# Remodelling a minibinder against a bacterial L-threonine dehydrogenase

Target, an L-threonine dehydrogenase of the NAD-dependent epimerase/dehydratase family: MYGVTKVAGELLCDYYHTKYGVDIRGVRFPGLISYKTLPSGGTTDYAVDIYYSAIKEGKYTCFIGQGTSMDMMYMPDAIEAIIQLMNTDPEKLIHRNAFNISAMAFEPEEIKEAIQKFIPDFEMTYEVDPVRQAIAESWPDSLNISCAQEEWGFCPKYDLHAMTQDMLTKLQEKLATTV

Starting binder, 65 residues: GYPLVPYPVDDPELIERRDSIIASFFRAAGYSEKEKGQAVEMIDAMVEEYGLPRSSAEKYKEALR

In silico complex, binder last:
Amino acid sequence: MYGVTKVAGELLCDYYHTKYGVDIRGVRFPGLISYKTLPSGGTTDYAVDIYYSAIKEGKYTCFIGQGTSMDMMYMPDAIEAIIQLMNTDPEKLIHRNAFNISAMAFEPEEIKEAIQKFIPDFEMTYEVDPVRQAIAESWPDSLNISCAQEEWGFCPKYDLHAMTQDMLTKLQEKLATTV
Amino acid sequence: GYPLVPYPVDDPELIERRDSIIASFFRAAGYSEKEKGQAVEMIDAMVEEYGLPRSSAEKYKEALR
């Protein structure tokens, strides 16, 4: 769930813009997936862990339950989005912050199947962690991204297949240089 | 993750106010170590790919530590 401190920050940015003309913008990201940042065991980290395990071991034990769909975005799309918003003419913006953005939504079976197109023998099983599962189930039900699309042209380019291809390519290179 | 996105300006006073507000928010936001890493990745991209001043980036990174 989006934290109270982050919502208060969005309201303060609106205030500072109105009172002092300070232009700061903000977005609300879904789960972010990156090959550069190591997973830390967070709820969305299964979607990074799975790629490492697929390459290293050919198998993964998922701590999030089957059918649990979560909104996700590949980091290159997130970076392009913030640069695009950073460059948007202030006169085009109706909103200054709290833009919801999302690129894809998938559950563990779908990312497994995407990986299997590149690693056919990849296997996945489940050992659900109740704490992380409860957190996953508390995520927002829907995100309306129309403001980002309309005001600054948000248009992510990676779907699950494209992200899987790029993640596997980048991580295979990364792990080859460290082994 | 939850980045604030600076809009480029030329006025040094507005730059200082903008960066001070962003740094203050990063200190207060309670980011996890994962979220700090993601924020740093985005800040680095803004410097490398788009011309965010290095002095601004250093202020944001310091606030994230």

The binder began with a strand paired against the target's strand at D23 and R25. Its first helix lay over target K6, G9, Y16 and I24. Its second helix ran from target D45, past L32 and M75, to a hydrophobic patch formed by I79, I82, I83 and M86. All structures and binding effects here came from computation, not measurement.

Each mutant was compared with the baseline, the best design up to that point.

## 1. R18Q/Q38Y

In the first helix, R18 lay against target I24; in the second, Q38 touched target L32 and M75. Predicted binding improved, and this mutant became the baseline.

Both new side chains kept those contacts and hydrogen-bonded to the target backbone, Q18 at D23 and Y38 at L32. The larger Y38 also reached target S34 and T37. Either replacement could have helped by anchoring its helix.

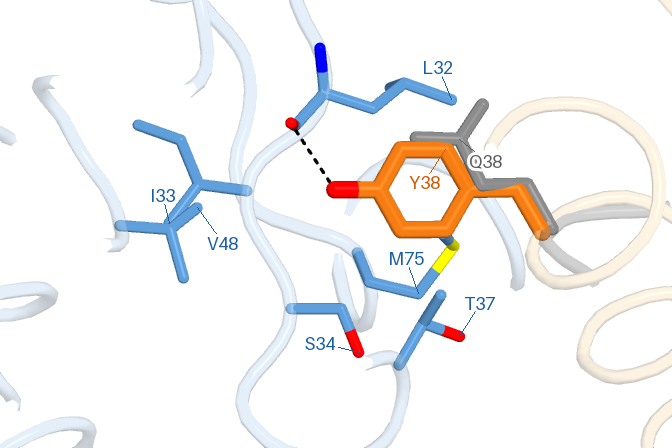
Q38Y near target L32, S34, T37 and M75, with the old side chain gray, the new one orange and target residues blue. In every panel, a dashed line is a polar contact in that particular model; some don't hold up in repeat predictions, and the text doesn't count them.

## 2. P3L/Y7F

Both positions were in the strand. P3 rested on target F29 and I82, while Y7 paired with the backbone of target D23 and touched R25 and P90. The pair improved predicted binding and was carried forward.

L3 kept proline's contacts and added a backbone hydrogen bond with target V27, and binder G1 now paired with target F29. F7 behaved as tyrosine had. Proline lacks a backbone NH, so removing it plausibly extended the strand pairing, though it was not tested alone.

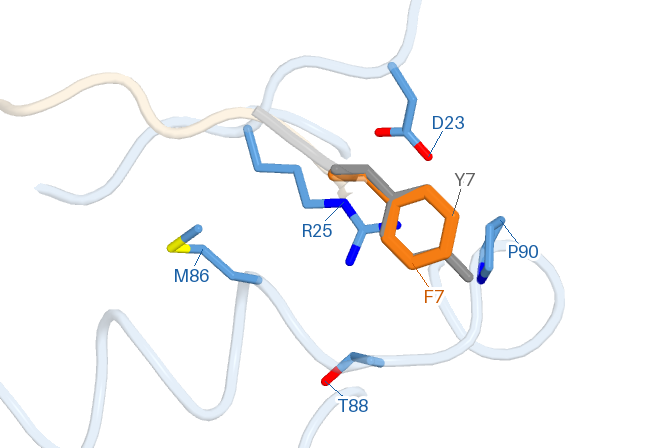
Y7F beside target D23, R25 and P90.

## 3. P6E/F7I/Y50V

Strand residue P6 only grazed the target, and F7 lay on target D23, R25 and P90. In the second helix, Y50 covered target I83, M86 and N87, hydrogen-bonding to the last. Predicted binding was sharply reduced.

E6 remained peripheral, I7 traded target P90 for M86, and V50 no longer reached N87. Binder Q18 also lost its hydrogen bond. Shrinking both aromatic residues may have loosened the fit, but the cost could not be assigned to one replacement.

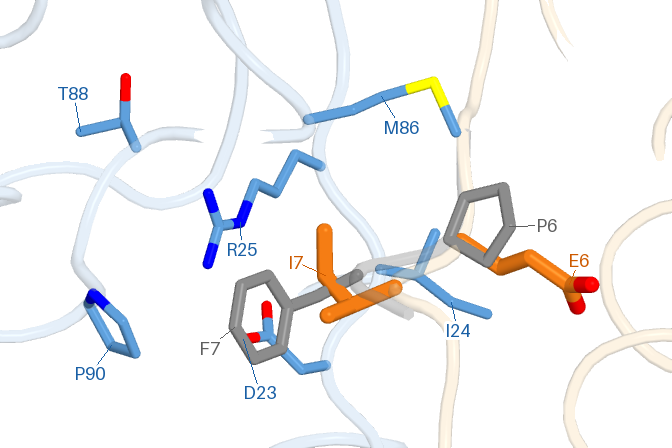
F7I and P6E with target D23, R25, M86 and P90.

## 4. G1W/L3I

Terminal G1 paired with the backbone of target F29, and L3 sat against target F29 and I82. This mutant showed a large reduction in predicted binding.

The backbone bonds survived and W1 gained packing on target F29 and L32, but I3 lost I82. Isoleucine branches closer to the backbone than leucine and may have filled this spot poorly; the bulky tryptophan could also have contributed.

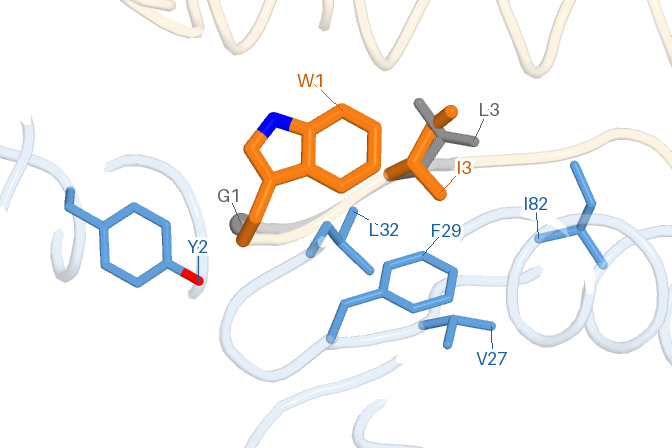
L3I and G1W near target V27, F29, L32 and I82.

## 5. G1M/E35Y/Y38L

G1 had only its backbone link to target F29. In the second helix, E35 had no lasting contact, while Y38 bonded to the backbone of target L32 and touched T37 and M75. Predicted binding was essentially unchanged.

M1 lay against target F29, Y35 found no partner, and L38 kept the packing without the hydrogen bond. That bond therefore seemed dispensable, unless other gains offset it.

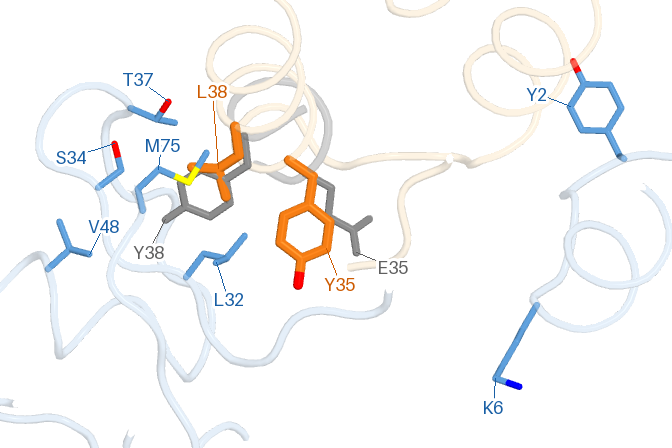
Y38L and E35Y with target K6, L32, T37 and M75.

## 6. Y31E/E41Q/Y50E

Loop residue Y31 hardly met the target. E41, in the second helix, hydrogen-bonded to target S34 and T37 and touched K36 and M75; Y50 covered target I83, M86 and N87. The replacements left predicted binding about the same.

E31 stayed marginal, Q41 kept only target K36, and E50 disengaged. The contacts did not explain this tolerance, though binder P8 and M46 picked up packing on the hydrophobic patch.

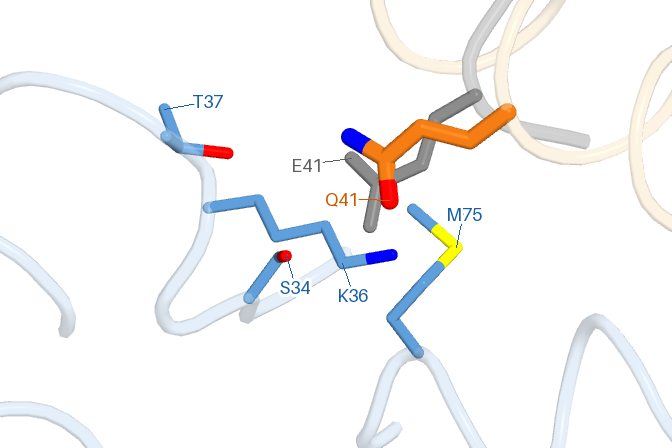
E41Q beside target S34, K36, T37 and M75.

## 7. F7Y/E41K/Y50F

F7 lay on target D23, R25 and P90, E41 bonded to target S34 and T37, and Y50 to target N87. Predicted binding was greatly reduced.

Y7 matched phenylalanine's contacts, F50 kept its packing without the hydrogen bond, and K41 touched only target K36. Mutant 6 had tolerated losing the same hydrogen bonds, so a likelier culprit was the positive charge now beside K36.

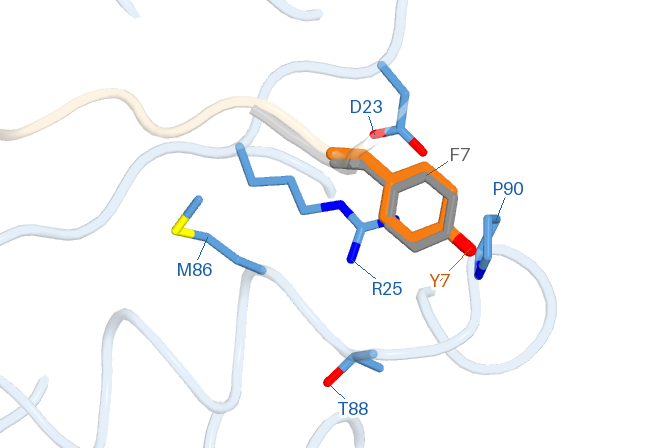
F7Y near target D23, R25 and P90.

## 8. I21T/F25I

On the first helix, I21 touched target Y16 and I24, and F25 lay over target K6 and G9. No real change in predicted binding followed.

T21 kept both contacts, while I25 held target G9 and exchanged K6 for L12. This surface apparently accepted smaller side chains that still offered some nonpolar packing.

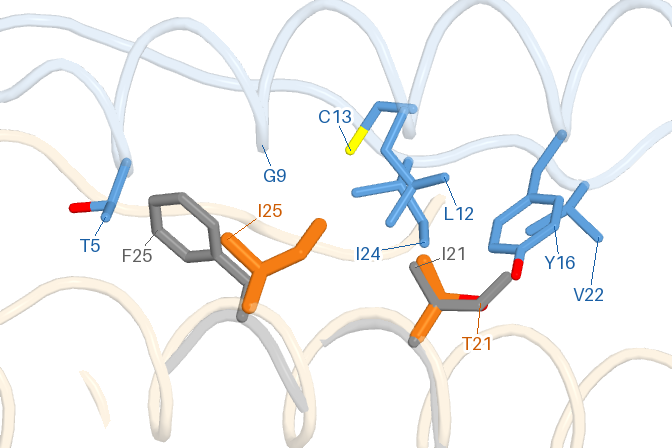
I21T and F25I against target G9, L12, Y16 and I24.

## 9. A28G/K34R

A28, in the first helix, brushed target T5. K34, in the second, formed a salt bridge with target D45 and a hydrogen bond to T44. Predicted binding held level.

G28 made no lasting contact. R34 lost the bond to target T44 but kept the salt bridge, suggesting that either positive side chain could serve.

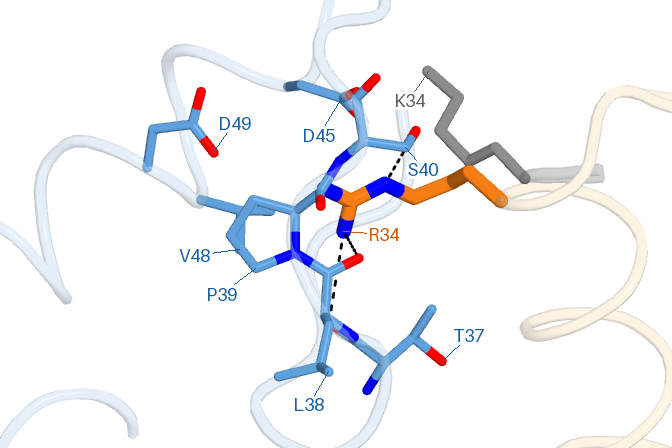
K34R near target D45, V48 and D49.

## 10. R17E/A28N/Y38K

R17 and A28 of the first helix made only glancing contacts, whereas Y38 sat against target L32, T37 and M75. Together, the replacements reduced predicted binding.

E17 touched target V22, and N28 had no steady partner. K38 kept the backbone bond to target L32 and gained a salt bridge with D45, but lost T37, as did binder E41. Since leucine had been tolerated at 38, charge may have suited this partly hydrophobic spot poorly, although the other replacements could share the blame.

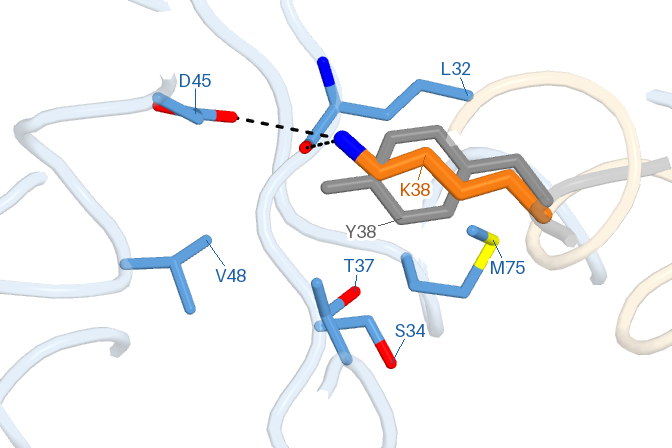
Y38K among target L32, T37, D45 and M75.

## 11. R17I/F25R

R17 skimmed target Y16, Y20 and V22, and F25 covered target K6 and G9. The reduction in predicted binding was large.

I17 settled on target V22. R25 of the binder hydrogen-bonded to the backbone of target T5 but gave up the ring's packing. Glycine leaves a shallow surface that a nonpolar group can cover, and a charged side chain near target K6 was probably a poor substitute.

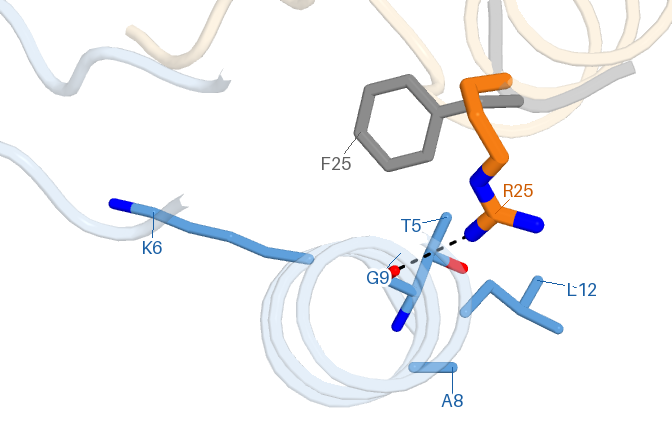
F25R beside target T5, K6 and G9.

## 12. L3S/F25D

L3 contacted target F29 and I82 from the strand, and F25 contacted target K6 and G9 from the first helix. Predicted binding was heavily reduced.

S3 retained only its backbone bond with target V27, and D25 lost steady contact altogether. Stripping nonpolar packing from both places was the likely cause, and it suggested that strand pairing alone could not compensate.

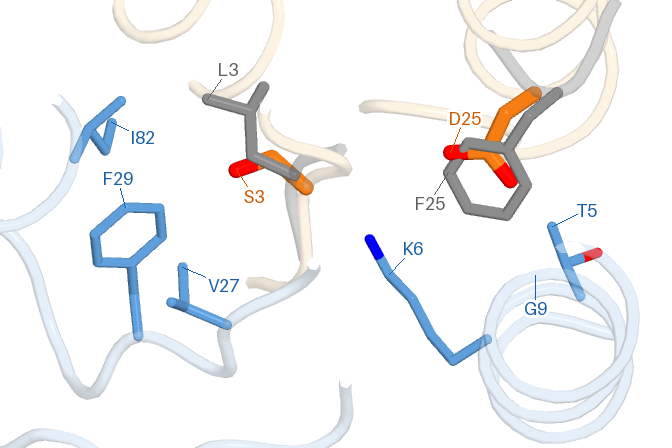
L3S and F25D with target K6, G9, V27, F29 and I82.

## 13. I21V/E35Q

I21 rested on target Y16 and I24, while E35 had no regular partner. Predicted binding stayed about where it was.

V21 preserved both contacts and Q35 remained free. As with threonine earlier, a smaller branched side chain seemed sufficient at 21.

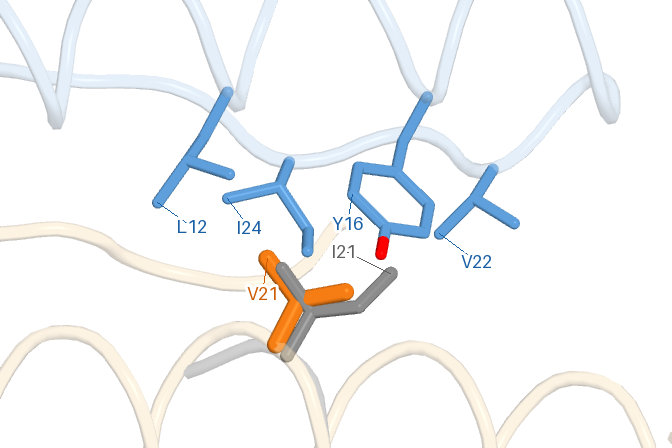
I21V against target Y16 and I24.

## 14. A45R/E49W

Along the second helix, A45 touched target I79 and E49 touched target I83. This pair reduced predicted binding substantially.

Both contacts persisted, but R45 brought its charge close to target K36, and binder E41 lost its bond to target T37. Repulsion from K36 would fit mutant 7 as well, though tryptophan's bulk could not be ruled out.

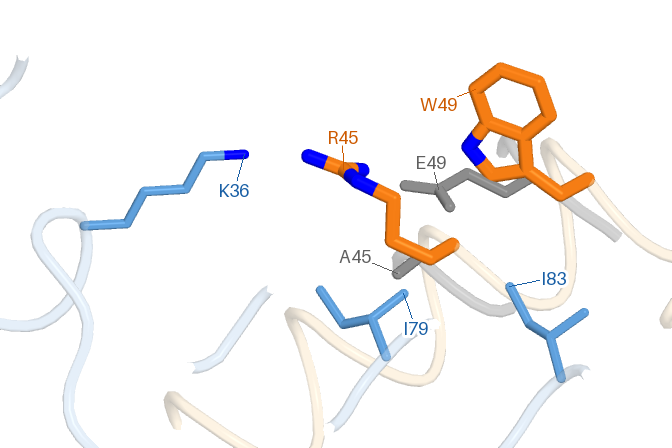
A45R and E49W near target K36, I79 and I83.

## 15. L4Y/A39I/E49L

Strand residue L4 lay on target C13 and I24. In the second helix, A39 had no steady contact and E49 touched target I83. Predicted binding improved, making this the new baseline.

Y4 occupied a different site, among target E10, G26, R28, N97 and A98, and hydrogen-bonded to N97. The strand had slid by two residues: L3 now paired with target F29, V5 with V27, F7 with R25 and V9 with D23. I39 stayed off the target, and L49 gave target I83 a nonpolar partner. The tyrosine plausibly favored the new register, but its effect was not isolated.

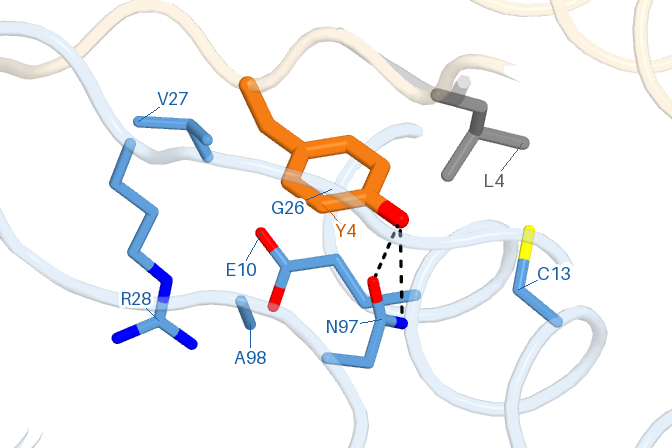
L4Y, with the old binder overlaid on the new pose, near target E10, C13, G26, R28, N97 and A98.

## 16. L3R/Y50N

L3 now contributed just its backbone bond with target F29, and Y50 covered target I83, M86 and N87. Predicted binding was reduced.

R3 kept the pairing and bonded to target Y2. N50 hydrogen-bonded to target N87 but lost M86, and binder F25 lost target K6. The added polar bonds may not have repaid the lost packing, though mutant 6 had tolerated losing Y50's contacts in the earlier pose.

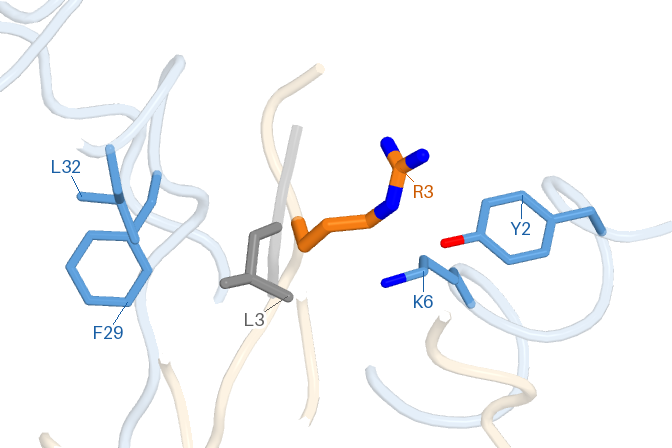
L3R near target Y2, K6 and F29.

## What the target wants

Mutant 15 was the best design, with much improved predicted binding over the start and a confidently modelled interface. It carried P3L/L4Y/Y7F/R18Q/Q38Y/A39I/E49L.

Final binder: GYLYVPFPVDDPELIERQDSIIASFFRAAGYSEKEKGYIVEMIDAMVELYGLPRSSAEKYKEALR

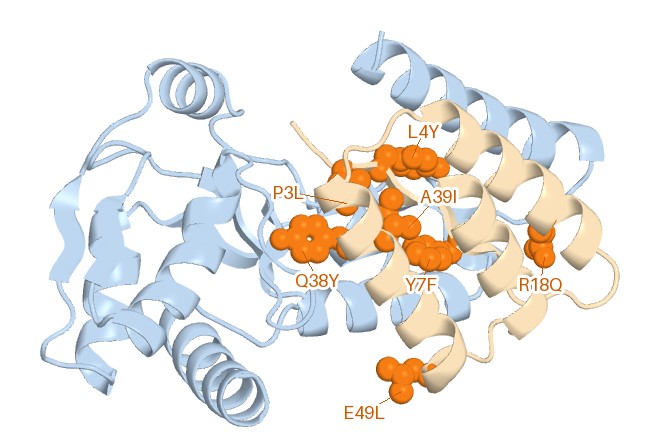
The final complex, with the target pale blue, the binder pale orange and side chains that differ from the start as orange spheres.

The predictions favored a binder strand paired along target D23 to F29, with no proline at 3. In the final register, tyrosine at 4 reached target N97, while nonpolar residues at 5, 7 and 9 covered target F29, I82 and M86.

On the first helix, they favored a nonpolar side chain at 25 over target G9 and a modest branched one at 21. Glutamine at 18 offered a bond to the target backbone. On the second, they favored tyrosine or leucine at 38, with lysine or arginine at 34 facing target D45. Binder M42, A45, M46, L49 and Y50 covered the hydrophobic patch, although position 50 gave mixed results.

The predictions argued against positive charge at 41 or 45 near target K36, charge at 25 or 38, and replacing leucine at 3 with isoleucine, serine or arginine. Since every mutant combined replacements, these preferences remained inferences.